The target is an EthD family reductase from Alkalihalobacterium.

Target sequence: MAKLLVVYDQPTNKEGFDAHYFGTHIPLAEKLPNVKSVQANRVLGVQNSDLNPYLVVQIEFDNMEELNQNMGSPQGKELTADGKNLMEFISKPPTIMIVD

Starting binder: MKIKLGPYEVSEELVERMIRAAKTGGGAILFIVAHLLGFILYKLAKKFGPEELERLADEHFREMRSGEPIDREVIIRLLEELLEWLKRFRASQ

Predicted structure:
Amino acid sequence: MAKLLVVYDQPTNKEGFDAHYFGTHIPLAEKLPNVKSVQANRVLGVQNSDLNPYLVVQIEFDNMEELNQNMGSPQGKELTADGKNLMEFISKPPTIMIVD
Amino acid sequence: MKIKLGPYEVSEELVERMIRAAKTGGGAILFIVAHLLGFILYKLAKKFGPEELERLADEHFREMRSGEPIDREVIIRLLEELLEWLKRFRASQ
């Protein structure tokens, strides 16, 4: 199992971010070939950290080979391109991790 | 040298790390690097407005919409051009 773990800090425009992220960005992520799941969870609390996170997204694939193939694919590129549409609503890039 | 983009900072060291990652990483690493490059180019172009940065940002997002897999060599070239811009910016301070 391999996952892309994406953490967005508090947006500068929550309403604009939510509208685009859930209306367009998540549907694009769900189109990734062989994606096992796409989960997005709002952060309800943080302890012992200086982070100010808002949303945690997990994109799951069967293994590391599938994750690499699909994130480098045209569909993964489309997801990256759509990131331009989020940039007016955020002041930091998301933290992106690869996890098992 | 570091340039502030609100609470985020971009530096020559960061871009050098991105170049190394892009040269050796798989598709997921290329995705991460491309995503971060897009953010940096977009915010720098907005903050400073020079035609060179706008051209780099436009080329990046055009590449991201091309319908082909991420082209590692395009990403590396854009990163190297960004690094050169940062070096010139530092020299002008």

Every structure and every outcome below is computed by a model, not measured at the bench, so each speaks only of predicted binding.

### Glutamate at position 57

The first candidate carries glutamate in place of Ala57 on the binder's third helix. Computed binding goes down, and the starting binder remains the parent sequence. Ala57 has no steady contact with the target, whereas Glu57 forms a salt bridge with target Lys84. Elsewhere, binder Ala28 loses its packing on target Asn68, and binder Phe31 loses Gly76 and Leu79. His35 gains contact with target Thr80. The new charge pair probably does not repay the lost packing.

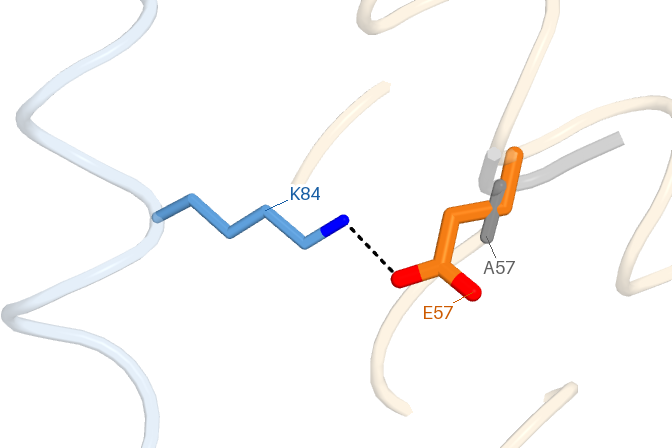
Glutamate in place of Ala57, with target Lys84; the old side chain is gray, the new one orange and the target blue. The close-ups each come from a single predicted structure, whose polar contacts are dashed; the text goes by what most predictions agree on, which may be fewer bonds.

### Tryptophan at position 68

This candidate has tryptophan in place of Glu68, in the loop after the third helix. Computed binding goes down by a wide margin, so the parent sequence is unchanged. In the parent, the backbone of Glu68 hydrogen-bonds to target Lys77. With Trp68 the model gives no reliable placement, so its contacts cannot be read. One possible reason is size: tryptophan is much bulkier than glutamate, and it also gives up a negative charge near a lysine.

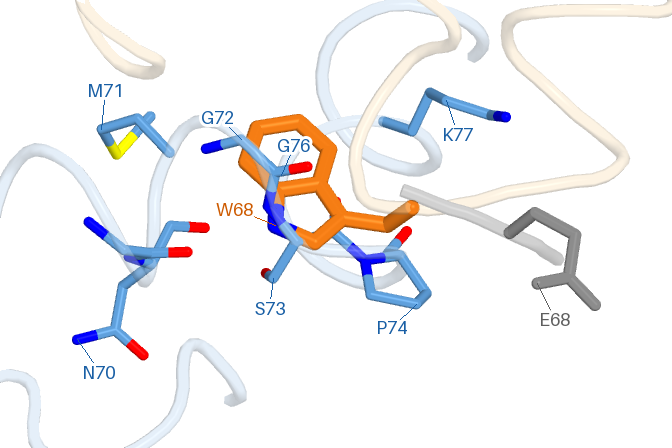
Tryptophan in place of Glu68, laid onto the parent's pose, near target Lys77, Gly76 and Pro74.

### Proline at position 31 and methionine at position 70

Two edits arrive together: proline in place of Phe31 on the second helix, and methionine in place of Ile70 in the loop after the third. The pair is predicted to impair binding, and the parent sequence stays. Phe31 packs on target Leu4, Met71, Gly76 and Leu79; Pro31 keeps only Met71. Met70 retains the backbone hydrogen bond to target Gly72 and the packing on Lys77, but no longer packs on Gly72. Proline's smaller, non-aromatic side chain likely leaves part of the surface uncovered, though the pair cannot be separated.

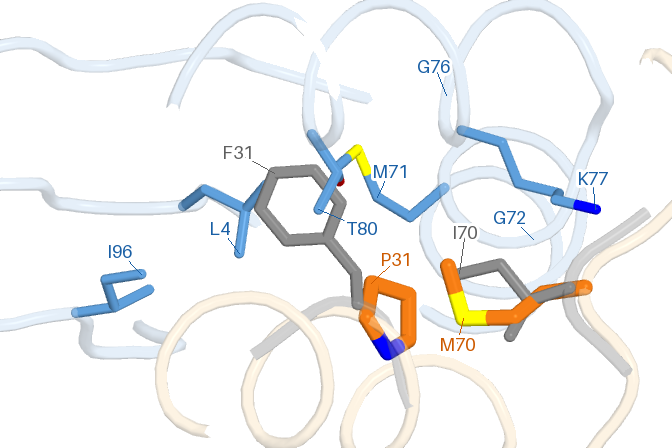
Proline in place of Phe31 and methionine in place of Ile70, with target Leu4, Met71, Gly72 and Lys77 among those drawn.

### Aspartate at position 27

Here aspartate stands in place of Gly27, at the start of the second helix. Computed binding drops sharply, and the parent sequence is kept. The backbone of Gly27 hydrogen-bonds to target Asn68. Asp27 packs against Asn68 instead, and that bond is gone. Nearby, binder Phe31 loses Leu4, Gly76 and Leu79 of the target, holding on to Met71. A charged side chain may sit poorly beside this largely nonpolar patch.

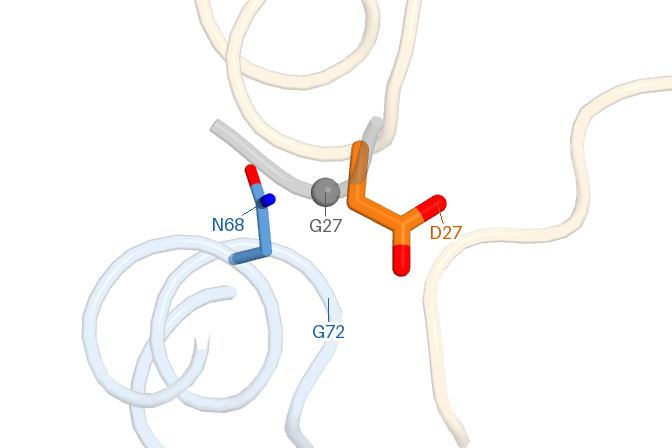
Aspartate in place of Gly27, with target Asn68 and Gly72.

### Lysine at position 42

The edit is lysine in place of Tyr42, farther along the second helix. It is predicted to impair binding severely, so the parent sequence does not change. Tyr42 lays its ring against target Lys84 and Met87. The model does not settle on a trustworthy position for Lys42, so no replacement contacts can be described. A likely reason is charge: lysine loses the aromatic ring and brings a second positive charge towards target Lys84.

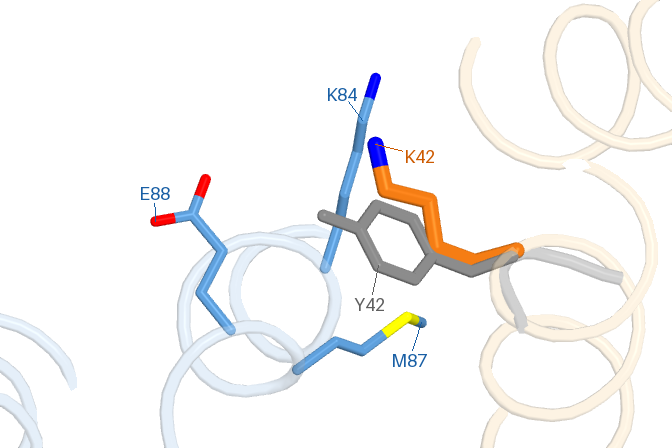
Lysine in place of Tyr42, with target Lys84, Met87 and Glu88.

### Valine at position 28

This candidate has valine in place of Ala28, on the second helix. Computed binding falls a long way, and the parent sequence holds. Taken alone, the site looks richer: Val28 keeps the backbone hydrogen bond to target Asn68 and the packing on Leu67 and Asn68, then adds Met71 and Ile98. Binder Glu63 also gains packing on target Lys77. Yet binder Phe31 loses Leu4 and Leu79, and binder Ile32 loses Ile98. The extra bulk may be crowding its neighbors out of place.

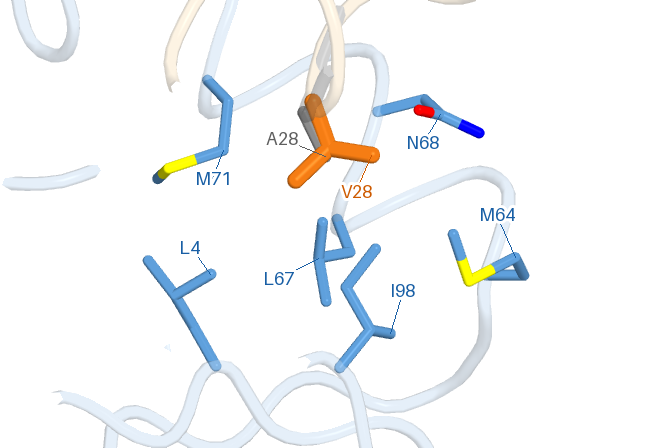
Valine in place of Ala28, with target Leu67, Asn68, Met71 and Ile98 among those drawn.

### Leucine at positions 27 and 70

Two edits are made at once: leucine in place of Gly27 and leucine in place of Ile70. Computed binding goes up, and this candidate becomes the new parent sequence. Leu27 keeps the backbone hydrogen bond to target Asn68 and adds packing on Asn68 and Gly72. Leu70 repeats the contacts of Ile70: a backbone hydrogen bond to Gly72, and packing on Gly72 and Lys77.

Around them, Ala28 trades Asn68 for Ile98 and Arg65 gains Ala81, while Phe31 loses Leu79 and Pro69 loses Pro74. The added nonpolar surface at position 27 is a plausible source of the gain, but neither edit is tested alone.

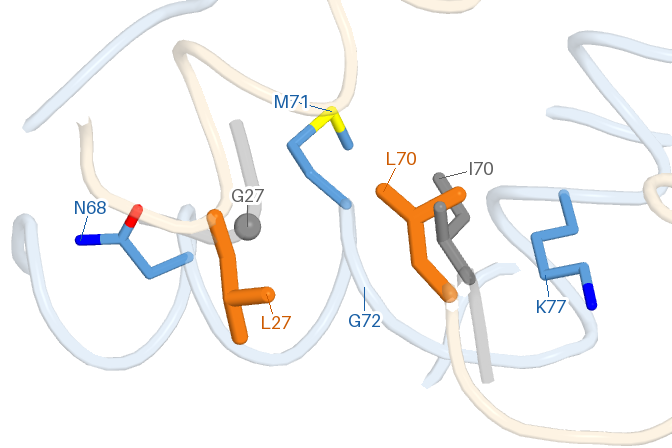
Leucine in place of Gly27 and of Ile70, with target Asn68, Met71, Gly72 and Lys77.

### Glutamate at position 69 and histidine at position 70

The next pair is glutamate in place of Pro69 and histidine in place of Leu70, side by side in the loop. Computed binding goes down steeply, and the parent sequence is retained. Pro69 makes only light contact with the target, but Leu70 bonds to Gly72 through its backbone and packs on Gly72 and Lys77. Neither new residue keeps a steady contact. The backbone hydrogen bonds from Leu27 to Asn68 and from Glu63 to Lys77 also vanish, as does His35's packing on Pro94. Swapping leucine for the more polar histidine may weaken the loop's hold, but the edits' shares are unknown.

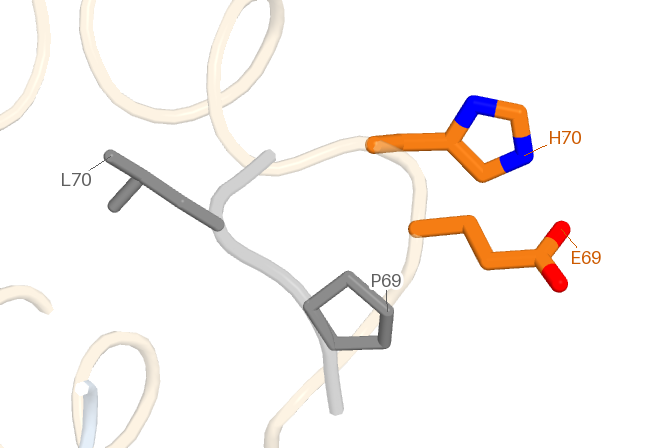
Glutamate in place of Pro69 and histidine in place of Leu70, with the old binder laid onto the new pose and no target residue close enough to draw.

### Glutamate at position 26

This candidate places glutamate in place of Gly26, in the loop just before the second helix. It is predicted to improve binding, and it becomes the parent sequence. Gly26 only grazes target Asn68; Glu26 forms a hydrogen bond to it. Glycine has no side chain to offer, so a polar one that reaches Asn68 is the likely source of the gain.

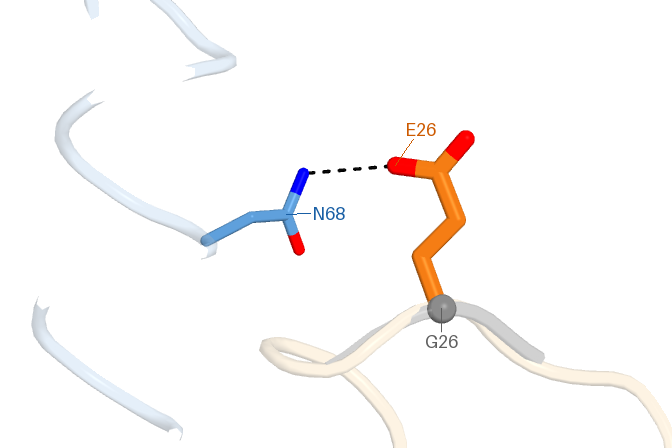
Glutamate in place of Gly26, with target Asn68.

### Asparagine at position 66

Asparagine now stands in place of Ser66, in the loop following the third helix. Computed binding goes down heavily, leaving the parent sequence as it was. Ser66 hydrogen-bonds to target Lys77, and Asn66 makes no steady contact. The missing bond fits the outcome, but asparagine is polar too and could in principle form one, so side-chain chemistry alone does not explain the result.

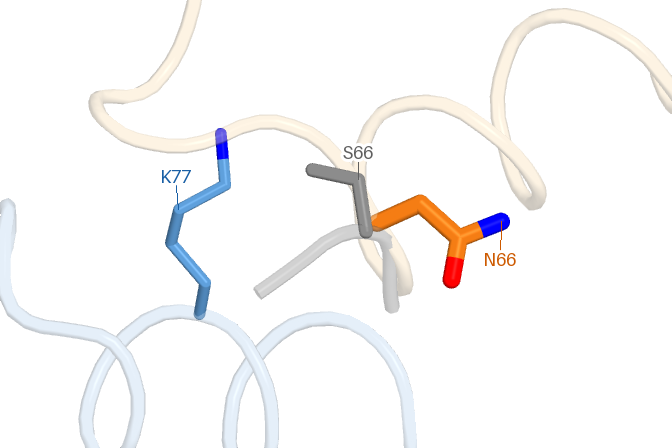
Asparagine in place of Ser66, with target Lys77.

### Tyrosine at position 31 and arginine at position 39

Both edits fall on the second helix: tyrosine in place of Phe31 and arginine in place of Phe39. Together they are predicted to impair binding greatly, and the parent sequence survives. In the parent, Phe31 packs on target Met71 and Gly76, and Phe39 covers Ile90, Ser91, Lys92 and Pro93. Neither replacement has a dependable modelled position. Arginine gives up an aromatic ring and brings positive charge near target Lys92, which may contribute, but the effect of Tyr31 cannot be separated from it.

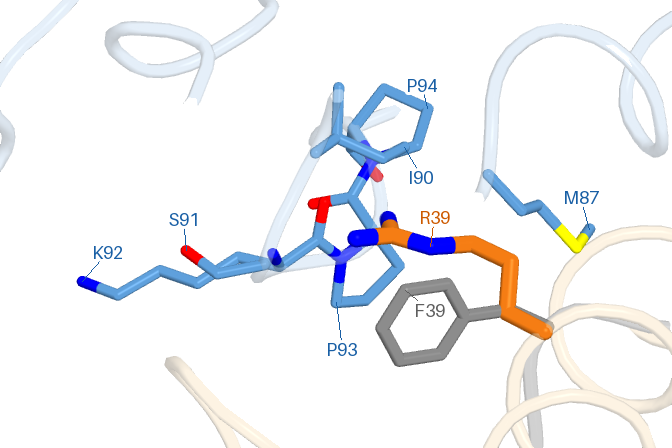
Arginine in place of Phe39, laid onto the parent's pose, with target Ile90, Ser91, Lys92 and Pro93 among those drawn.

### Glutamate at position 66

Position 66 is edited again, this time with glutamate in place of Ser66. The predicted loss is large, and the parent sequence stays put. On charge alone, glutamate should suit target Lys77, yet the modelled side chain makes only slight contact and the hydrogen bond from Ser66 is lost. Binder Leu27 loses its backbone bond to Asn68, Phe31 exchanges Gly76 for Thr80, and Tyr42 loses Lys84. The larger side chain may not settle where serine does; opposite charge is evidently not enough here.

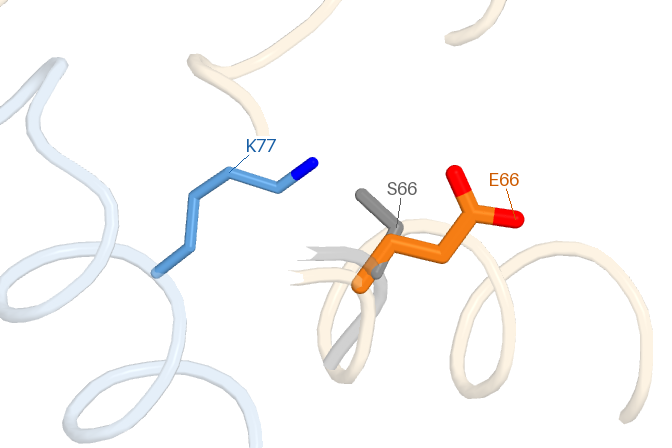
Glutamate in place of Ser66, with target Lys77.

### Leucine at position 32 and tyrosine at position 39

This candidate combines leucine in place of Ile32 with tyrosine in place of Phe39. Computed binding goes down, so the parent sequence carries on. Leu32 packs on target Ile96 and Ile98 just as Ile32 does. Tyr39 still packs on Ile90, Lys92 and Pro93, adds Met87, and its side chain hydrogen-bonds to the backbone of Ser91 and Lys92. The only other listed loss is Phe31's packing on Gly76. These contacts do not explain the decline, and the pair leaves its source open.

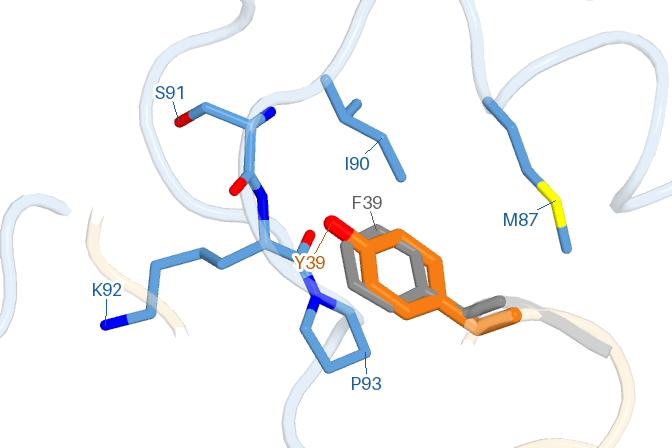
Tyrosine in place of Phe39, with target Met87, Ile90, Ser91, Lys92 and Pro93.

### Methionine at positions 63 and 70

Methionine goes in place of both Glu63, on the third helix, and Leu70, in the loop. Computed binding falls far, and the parent sequence is not replaced. Met63 keeps the backbone hydrogen bond to target Lys77 but loses the salt bridge made by Glu63. Met70 loses both the backbone bond to Gly72 and the packing there, with only a faint touch on Lys77. Leu27, Phe61 and Met64 each drop a target contact as well. Uncharged methionine cannot replace the salt bridge, a likely part of the loss, though not one isolated here.

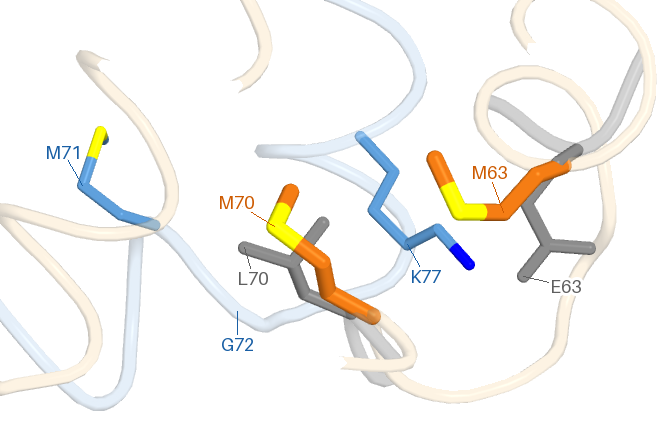
Methionine in place of Glu63 and of Leu70, with target Met71, Gly72 and Lys77.

### Asparagine at position 35 and phenylalanine at position 60

Two helices change together: asparagine in place of His35 on the second, and phenylalanine in place of His60 on the third. The pair is predicted to improve binding and becomes the parent sequence. His35 packs on target Thr80, Pro94 and Ile96. Asn35 gives up Pro94, keeps the other two and adds a hydrogen bond to Thr80. His60 has no steady contact, while Phe60 packs on Thr80. Phe31 also regains Leu4, and Phe61 gains Ala81. A polar partner and added aromatic surface around Thr80 plausibly help, in shares that remain unknown.

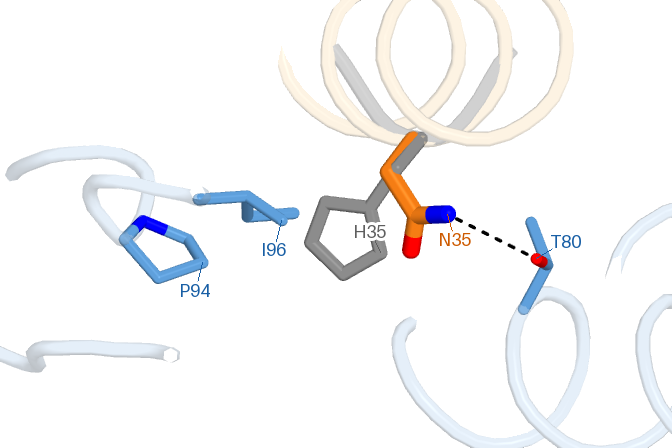
Asparagine in place of His35, with target Thr80, Pro94 and Ile96.

### Asparagine at position 66 and tyrosine at position 89

Asparagine returns in place of Ser66, now with tyrosine in place of Phe89 on the fourth helix. Computed binding is essentially unchanged, and the parent sequence is kept. This time Asn66 holds the hydrogen bond to target Lys77, as Ser66 does. Neither Phe89 nor Tyr89 has a steady target contact. The earlier asparagine candidate lost that bond and fared much worse, so keeping it may be what matters. Whether Tyr89 or the changed parent sequence allows this is unclear.

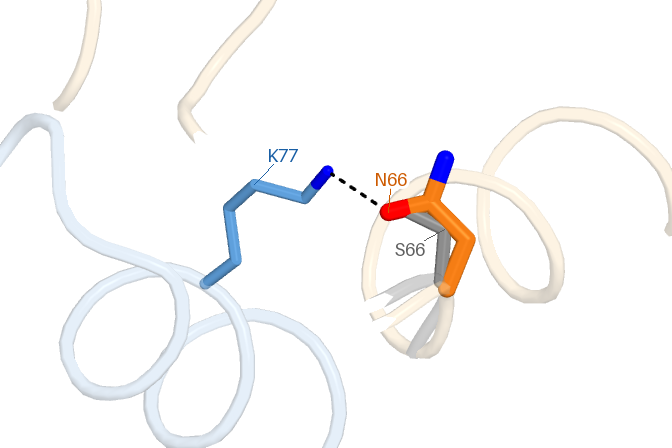
Asparagine in place of Ser66, with target Lys77.

### Proline at position 34

The edit is proline in place of Ala34, within the second helix. Computed binding plunges, and the parent sequence remains. Both residues touch target Thr80 only lightly, so the change shows up elsewhere. Glu26 and the backbone of Leu27 lose their hydrogen bonds to Asn68, and Leu27 loses Gly72. New packing appears from Leu27 to target Met64, Leu30 to Asn68, and Phe31 to Ile96. Proline generally fits poorly inside a helix, so a disturbed helix is a reasonable inference.

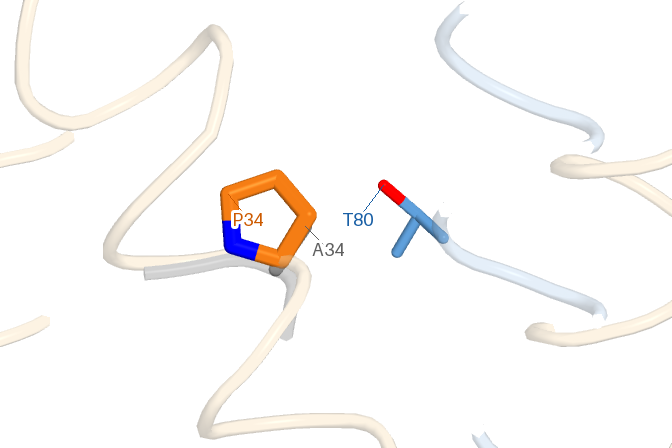
Proline in place of Ala34, with target Thr80.

### Alanine at position 69

This candidate has alanine in place of Pro69, in the loop. Computed binding holds level, and the parent sequence is not replaced. Pro69 lightly touches target Gly72, Pro74 and Lys77; Ala69 makes a backbone hydrogen bond to Lys77. Meanwhile, binder Arg65 comes near target Lys84, another positive charge. The new bond and this unfavorable pairing may roughly cancel.

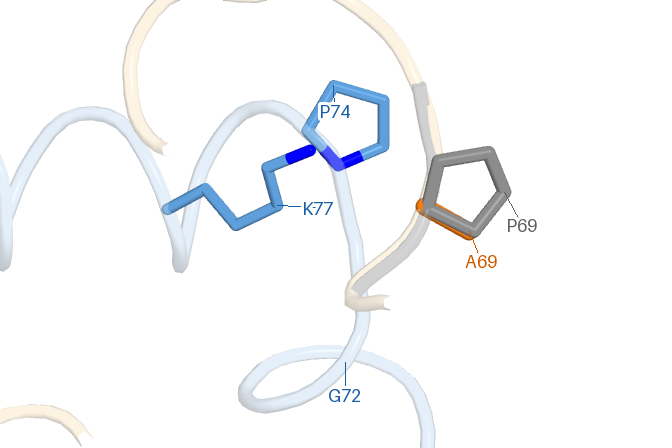
Alanine in place of Pro69, with target Gly72, Pro74 and Lys77.

### The final design

The best design is the candidate that introduces Asn35 and Phe60, which also carries Glu26, Leu27 and Leu70. Its computed binding is far better than that of the starting binder, and the model is confident of its interface.

Final binder: MKIKLGPYEVSEELVERMIRAAKTGELAILFIVANLLGFILYKLAKKFGPEELERLADEFFREMRSGEPLDREVIIRLLEELLEWLKRFRASQ

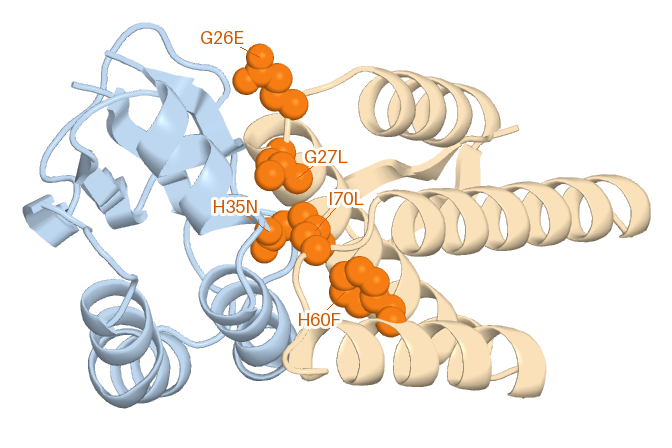
The whole final complex, with the target pale blue, the binder pale orange and the side chains that differ from the start shown as orange spheres.

### What this target wants from a binder

The predictions favor a second helix that is snug and mostly nonpolar. At its start, a side chain that hydrogen-bonds to target Asn68 suits position 26. Leucine appears to suit position 27, though it is tested only with a partner; aspartate there does not. Position 28 favors small alanine over valine, and proline at position 34 is best avoided.

Phenylalanine is the safest choice at positions 31 and 39. Every replacement tried there scores lower, but always alongside another edit. Position 42 favors tyrosine over lysine, beside target Lys84 and Met87. Around Thr80, asparagine at position 35 and phenylalanine at position 60 work as a pair.

Target Lys77 anchors the other side. The predictions favor keeping Glu63 for its salt bridge and Glu68 rather than tryptophan. At position 66, what seems to count is a maintained hydrogen bond: serine provides it, asparagine does so only in some contexts, and glutamate does not. Leucine or isoleucine suits position 70, where methionine and histidine appear only in losing pairs. Position 69 tolerates alanine.

Above all, a new contact is not a gain in itself. The salt bridge from Glu57, the wider packing of Val28 and the extra hydrogen bonds of Tyr39 all appear in candidates with weaker predicted binding. An edit is best judged by what the rest of the interface keeps.